Client: The target is a Surface-adhesin protein E-like domain-containing protein from Brevundimonas, possibly a single domain of it: MLTSILTALALGLMPVADQDPPISTAPVTDWHPFSRNATTAYLADAGQIVTTEGGTRVRMARVPLTGSDFSHEIDTYAFRCGSREIRFIATDTYDGTGALTDRYEETIEEWDTVNEGTNYGFLYEVVCNEKRSTQGSYPTVTAFIGQTR

The starting design is a 94-residue minibinder: MLTLEERFEVLLAAALGAIGHLLEEARNAVRNNDPELVIMLGKQVGRHLAAGQRHPLLRDYFTDEVVGEFRAEVDAIVAANLAKTGTKVDPWAN

This is the structural model for those sequences.
């Protein structure tokens, strides 16, 4: 049920208590670094890992380490933790200001084996075995970028 | 109400759009030193090509020649990835 108390006060004619309050459901994100190479840092959103019958979904950020702006990409993957499988779902692309500029949604729902020793093997450990960084975490990808530049 | 020709045009545009996006993202992954993403995206291109060849409305467009041209683009990207990173993976294997 949505509720708006502030609208009632703005009218100023009578107390208005018959409006339902808005439902505040802002999700909390929590980005954990889990891998990097010479050019790229990889973070997983541990705050929004969601399990359904279609697998366990996670968002993964790919952040250039050699850049000086807020450009990055965020992938969405699903895992089948029991069979060690991964499926690509979507990619969001962010420009140098950190603004979303493009989204690709994959329509083909086929699974691949997760190989050990890859970024996706490390992501599997975060998602399926709840591995977390000892380096702490960030509320947003842009907070990570702003602190590491 | 969409005619058969209009349905074909919409479906073809969607298939070619997905393939084009995946190819561009795979090229970006080579530049960004992400060889595993290159392979994942190359496999996704292959899946879209196979789906086009199986689809009753699209199969006449996705001939072996057309598919071969897209596979050549993926092969070039994978070769660039191998030259840069030493990663050797067959994007056409399942």
């Amino acid at each position: 049920m949505l509720t708006s108390i502030l609208t009632a006060l703005a009218l100023g004619l009578m107390p208005v208590a018959d409006q339902d309050p808005p439902i505040s459901t802002a999700p909390v994100t929590d980005w954990h670094p889990f891998s990097r190479n010479a050019t790229t840092a990889y973070l997983a959103d541990a705050g929004q890992i969601v399990t359904t019958e279609g697998g366990t979904r996670v968002r993964m950020a790919r952040v250039p380490l050699t850049g000086s702006d807020f450009s990055h990409e965020i992938d969405t993957y699903a895992f089948r933790c029991g069979s060690r499988e991964i499926r690509f779902i979507a990619t969001d692309t962010y420009d140098g200001t950190g603004a979303l500029t493009d989204r690709y949604e994959e329509t083909i729902e086929e699974w691949d084996t997760v190989n050990e020793g890859t970024n996706y093997g490390f992501l599997y450990e975060v998602v399926c075995n709840e591995k977390r960084s000892t380096q702490g975490s960030y509320p947003t990808v842009t907070a990570f970028i702003g602190q590491t530049r | 109400m969409l005619t058969l020709e209009e349905r074909f045009e919409v479906l073809l545009a969607a298939a070619l759009g997905a393939i084009g996006h995946l190819l561009e993202e795979a090229r970006n992954a080579v530049r960004n030193n992400d060889p595993e993403l290159v392979i994942m995206l190359g496999k996704q291109v292959g899946r879209h090509l196979a789906a086009g060849q199986r689809h009753p409305l699209l199969r006449d467009y996705f001939t072996d020649e057309v598919v071969g041209e897209f596979r050549a683009e993926v092969d070039a990207i994978v070769a660039a990835n191998l030259a840069k990173t030493g990663t050797k993976v067959d994007p056409w294997a399942n």

How does it sit on the target?

Consultant: All structures and binding outcomes here are computed, and none is measured. The binder uses its first two helices and the loop between them. On helix 1, Ala18, His21 and Leu22 gather around target Tyr104. Binder Asn32, Asn33 and Asp34 hydrogen-bond to the target stretch from Asn37 to Tyr42. Helix 2 sets Met40 in a hydrophobic patch, and Arg47 and His48 against an acidic target loop.

Client: What does Met40→Phe do?

Consultant: Met40 rests against target Tyr77, Ile86 and Tyr120. The replacement is predicted to weaken binding. The ring meets target Phe88 and Asp112 instead, the binder shifts, and its Gln44 leaves target Glu106. A rigid ring probably cannot settle where flexible methionine does.

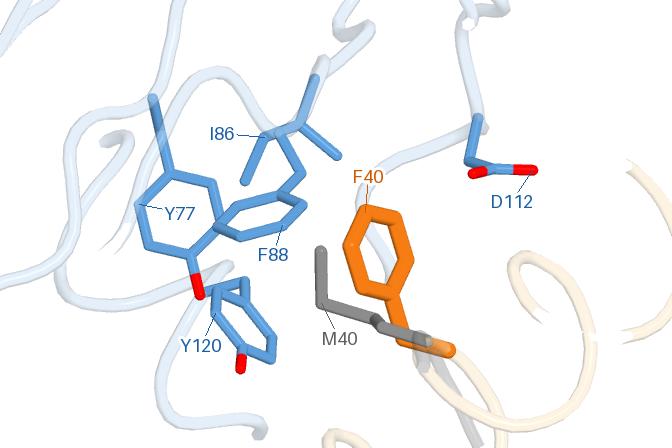
Met40→Phe, with the old side chain gray, the new one orange, and target Tyr77, Ile86, Phe88, Asp112 and Tyr120 blue. These views use one predicted model apiece and draw its polar contacts as dashes; the discussion ignores those that don't recur across predictions.

Client: And Met40→Asn, facing the same patch?

Consultant: Predicted affinity falls sharply, and no reliable binding pose emerges. A short, polar amide is presumably poor cover for that hydrophobic surface.

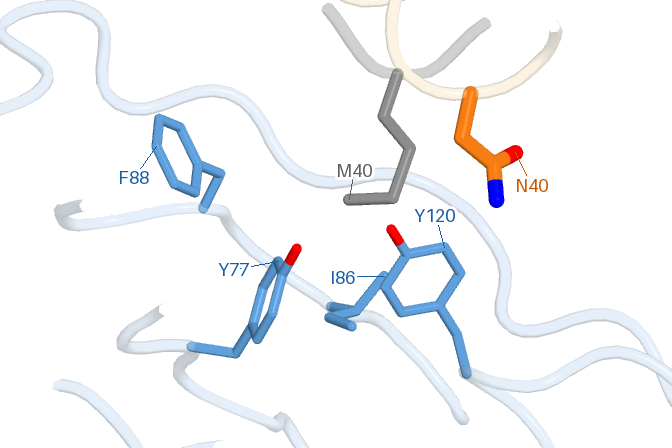
Met40→Asn, with target Tyr77, Ile86, Phe88 and Tyr120.

Client: How about Asp34→Ser in the binder's loop?

Consultant: Asp34 lies against target Tyr42 and hydrogen-bonds to it. With serine, predicted binding is greatly reduced. The hydrogen bond survives, but the binder moves and its Leu41 reaches target Phe88. That bond alone seems insufficient, so aspartate's charge or shape may matter.

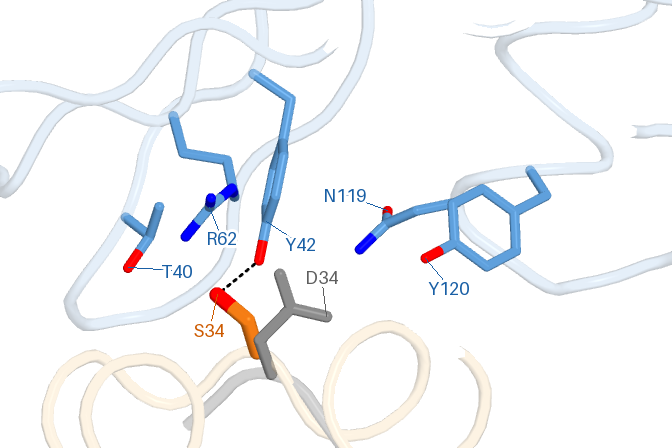
Asp34→Ser, with target Thr40, Tyr42 and Arg62.

Client: What if Asn33→Tyr comes with His48→Trp?

Consultant: Loop residue Asn33 has a backbone hydrogen bond with target Asn37 and also bonds to Thr39. His48, on helix 2, hydrogen-bonds to target Tyr104 and Glu106 and touches Ile108. The pair is predicted to be very harmful, leaving no dependable pose. Large rings may disrupt these polar contacts, though neither replacement can be blamed individually.

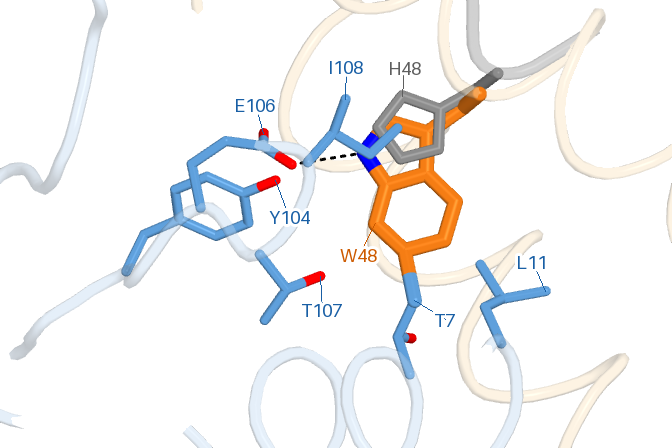
His48→Trp, with target Tyr104, Glu106 and Ile108.

Client: What about Glu36→Asp on helix 2?

Consultant: Glu36 leans on target Thr118 and Tyr120. Predicted affinity rises, making this variant the running best. Asp36 keeps those contacts and adds a hydrogen bond to the backbone of target Asn119, probably because the shorter chain positions its carboxylate better. Elsewhere, binder Lys43 gains a salt bridge to target Asp112 and Met40 trades target Tyr77 for Phe88. Binder Gln44 loses its contact with target Glu106, and His48 its bond to target Tyr104.

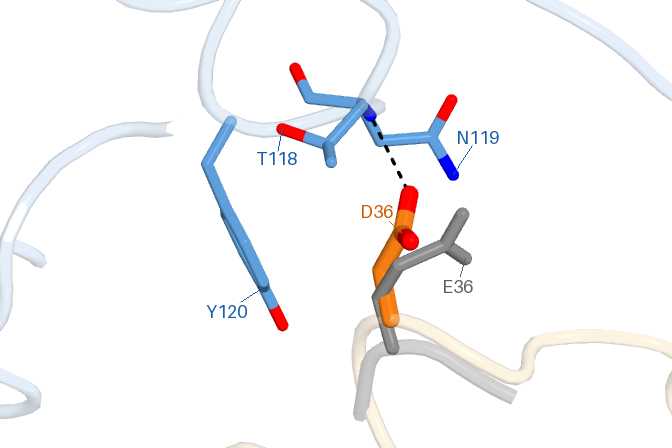
Glu36→Asp, with target Thr118, Asn119 and Tyr120.

Client: With Asp36 carried forward, how does Leu37→Val fare?

Consultant: Leu37, on helix 2, sits against target Arg62. Predicted binding is essentially unchanged, so leucine stays. Valine holds the same contact, suggesting that a smaller side chain suffices. Binder Leu41 also meets target Phe88 and His48 regains its bond to target Tyr104, without evident benefit.

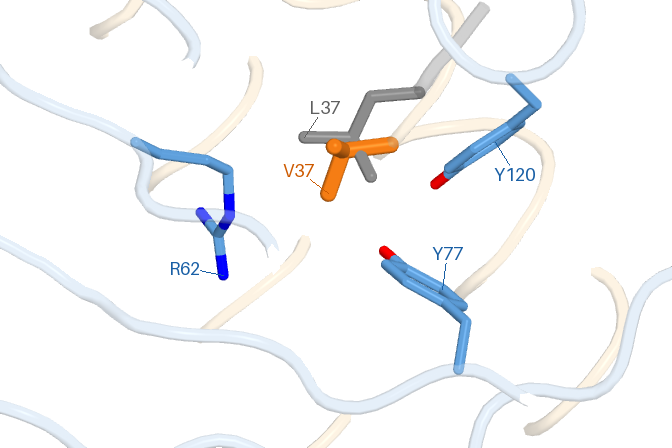
Leu37→Val, with target Arg62, Tyr77 and Tyr120.

Client: And His21→Arg together with Asp36→Val?

Consultant: His21 touches target Tyr104, while Asp36 holds the target segment from Thr118 to Tyr120. This combination is predicted to weaken binding severely, and the binder cannot be placed with confidence. Valine's side chain cannot hydrogen-bond to the target backbone, a plausible cause, but the arginine may contribute.

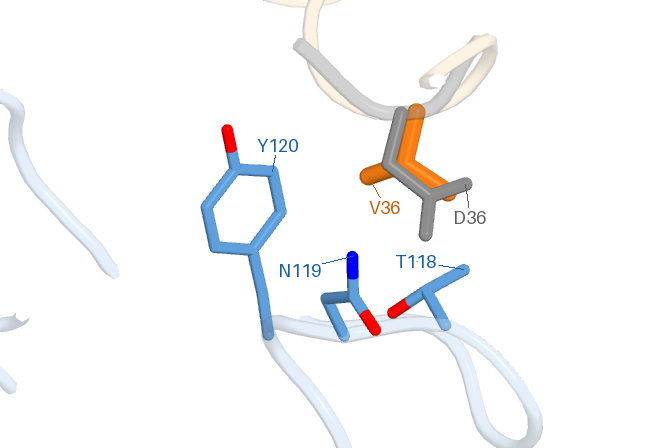
Asp36→Val, overlaid on the earlier design's pose, with target Thr118, Asn119 and Tyr120.

Client: What happens with Leu22→Asp and Asn32→Leu, both on helix 1?

Consultant: Leu22 lies against target Tyr104, and Asn32 has a backbone hydrogen bond with target Thr39. Predicted affinity falls steeply, with no trustworthy pose. Aspartate might be repelled by target Glu106, or leucine might disturb the end of the helix. Their effects cannot be separated.

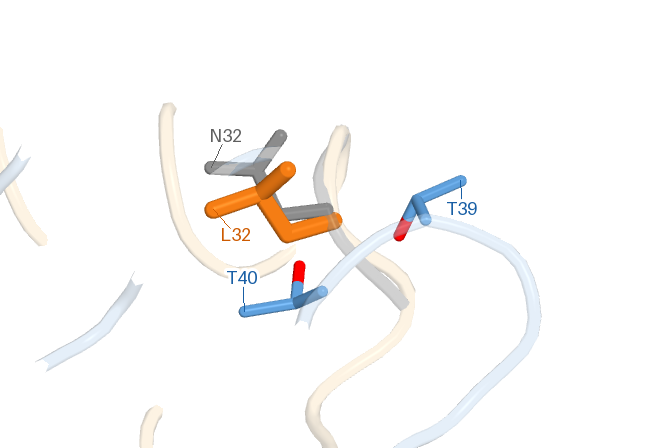
Asn32→Leu, overlaid on the earlier design's pose, with target Thr39 and Thr40.

Client: How about Leu22→His with Leu41→Arg?

Consultant: Leu22 has that contact with target Tyr104, while Leu41, on helix 2, only grazes target Phe88. Predicted binding is improved, and both replacements join Asp36 in the running best. His22 nestles against target Phe88 and Tyr104 and hydrogen-bonds to Tyr104 and Glu106. Arg41 forms a salt bridge with target Asp75, bonds to Thr91 and lies along Phe88, despite the positive Arg62 nearby. Binder His21 now reaches target Thr91, Met40 returns to target Tyr77, and Glu25 no longer crowds the like-charged target Glu73. Side chains that both pack and make polar bonds seem to suit this mixed surface, though neither earns the credit alone.

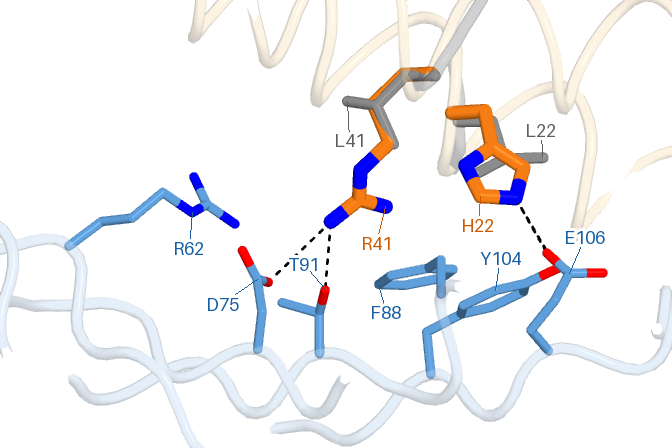
Leu22→His and Leu41→Arg, with target Arg62, Asp75, Phe88, Thr91, Tyr104 and Glu106.

Client: On that background, what does His21→Asn do?

Consultant: His21 contacts target Thr91 and Tyr104. The replacement is predicted to be harmless, but offers no gain and is not kept. Asparagine touches only Tyr104, which suggests the Thr91 contact is dispensable.

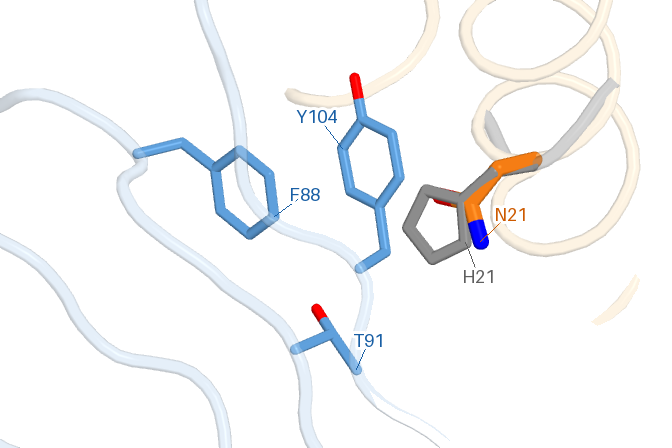
His21→Asn, with target Phe88, Thr91 and Tyr104.

Client: And Asp34→Pro, at the loop position bonded to target Tyr42?

Consultant: Predicted binding is much reduced. Proline touches target Tyr42 and Asn119 but lacks the hydrogen bond. Binder Asn33 bonds to Tyr42 instead, giving up its backbone bond with target Asn37. As with serine, losing the carboxylate may be the cost, and proline may also distort the loop.

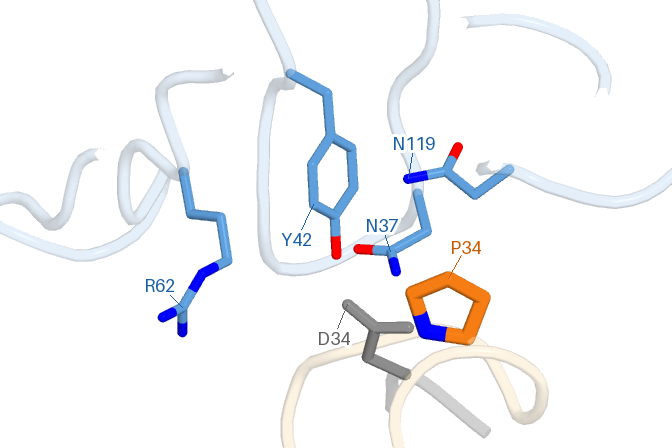
Asp34→Pro, with target Asn37, Tyr42, Arg62 and Asn119.

Client: What of His21→Trp, where histidine meets target Thr91 and Tyr104?

Consultant: Predicted affinity stays about level, and histidine remains. Tryptophan keeps those contacts and adds target Phe88, while binder Glu25 ends up near the negative target residues Glu73 and Asp75. Repulsion might offset the extra packing, or position 21 may simply matter little.

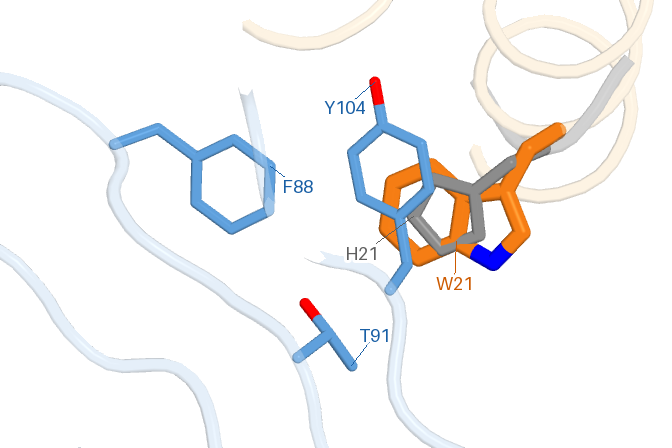
His21→Trp, with target Phe88, Thr91 and Tyr104.

Client: How does Arg47→Asn fare on helix 2?

Consultant: Arg47 lies across target Ile108 and Glu110, forming salt bridges with Glu110 and Asp112. The change is predicted to be harmful. Asparagine still touches Glu110, but the bridges and the Ile108 contact disappear, and binder His48 loses its bond to target Tyr104. The acidic loop appears to prefer a long, positive side chain.

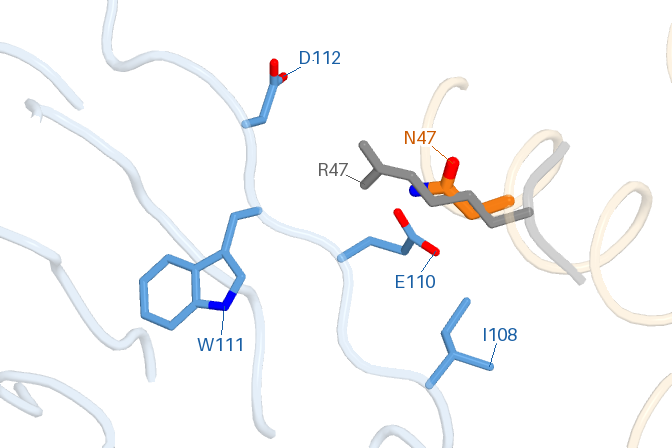
Arg47→Asn, with target Ile108, Glu110, Trp111 and Asp112.

Client: Suppose Asp34→Ile accompanies Arg47→His, changing the partners of target Tyr42 and of that acidic loop?

Consultant: Together they are predicted to weaken binding. Ile34 only brushes target Thr40 and Tyr42. His47 touches target Glu110 and Asp112 and hydrogen-bonds to the latter, without salt bridges. Either loss could matter, judging by the single replacements at these positions.

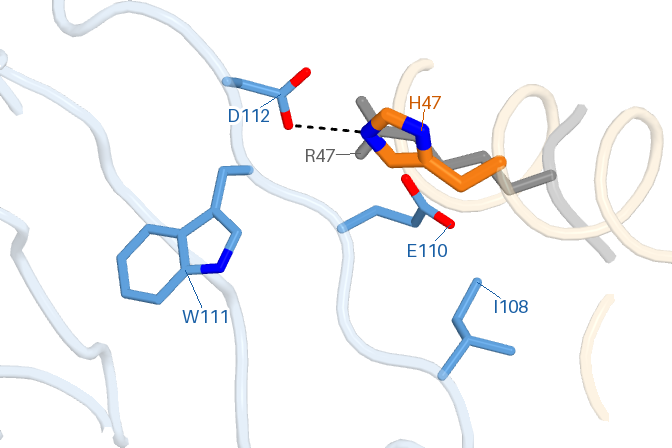
Arg47→His, with target Ile108, Glu110, Trp111 and Asp112.

Client: What about Ala18→Ser on helix 1?

Consultant: Ala18 abuts target Tyr104. Predicted binding is about the same, so alanine stays. Serine preserves the contact and adds a hydrogen bond to the tyrosine, which perhaps only replaces one made with water.

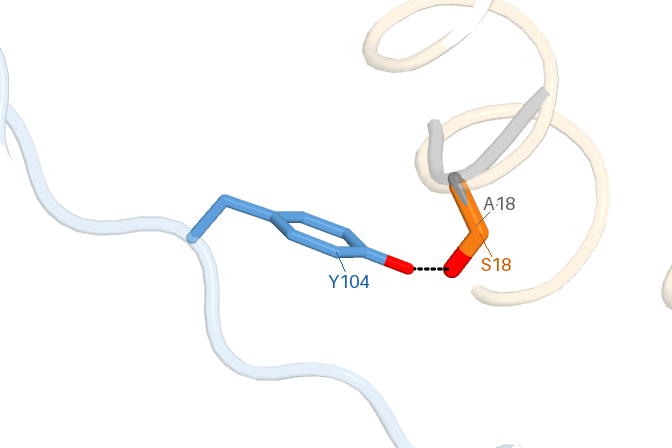
Ala18→Ser, with target Tyr104.

Client: And Leu37→Arg with Met40→Leu?

Consultant: Leu37 meets target Arg62, and Met40 covers target Tyr77, Ile86 and Tyr120. The pair is predicted to be roughly neutral and is not carried forward. Arg37 still rests on Arg62 despite their like charges, Leu40 contacts target Phe88 and Tyr120, and binder Asp34 loses its packing against target Tyr42. Leucine may be an adequate hydrophobic substitute, but the contacts do not explain why the added charge is tolerated.

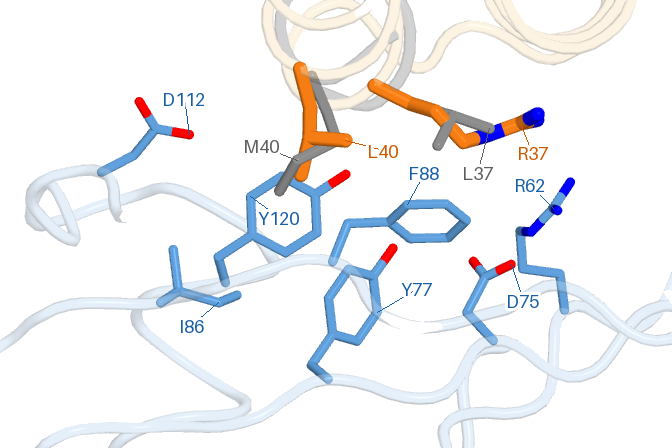
Leu37→Arg and Met40→Leu, with target Arg62, Tyr77, Ile86, Phe88 and Tyr120.

Client: Which design comes out best overall?

Consultant: The one with Leu22→His, Glu36→Asp and Leu41→Arg. Its predicted binding is greatly improved over the start, and its interface is modelled with confidence: MLTLEERFEVLLAAALGAIGHHLEEARNAVRNNDPDLVIMRGKQVGRHLAAGQRHPLLRDYFTDEVVGEFRAEVDAIVAANLAKTGTKVDPWAN

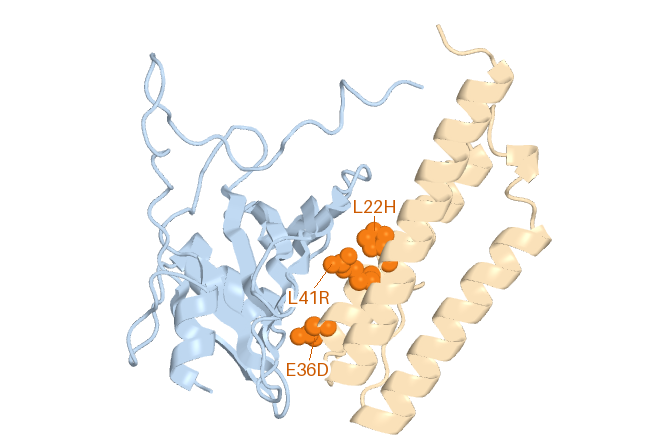
The final complex, with the target pale blue, the binder pale orange, and side chains that differ from the start as orange spheres.

Client: So what does this target want from a binder?

Consultant: The predictions favor aspartate at binder position 34, against target Tyr42, and at 36, within reach of the target Asn119 backbone. They favor His22 and Arg41 together, covering target Phe88 while bonding to nearby polar groups. Binder position 40 does best with a flexible hydrophobic side chain such as methionine, and 47 with arginine, facing target Glu110 and Asp112. Binder Asn32, Asn33 and His48 look worth keeping, though the evidence comes only from paired replacements, while positions 18, 21 and 37 allow some variety. The predictions argue against phenylalanine or a short polar residue at 40, and against giving up the carboxylate at 34 or the positive charge at 47.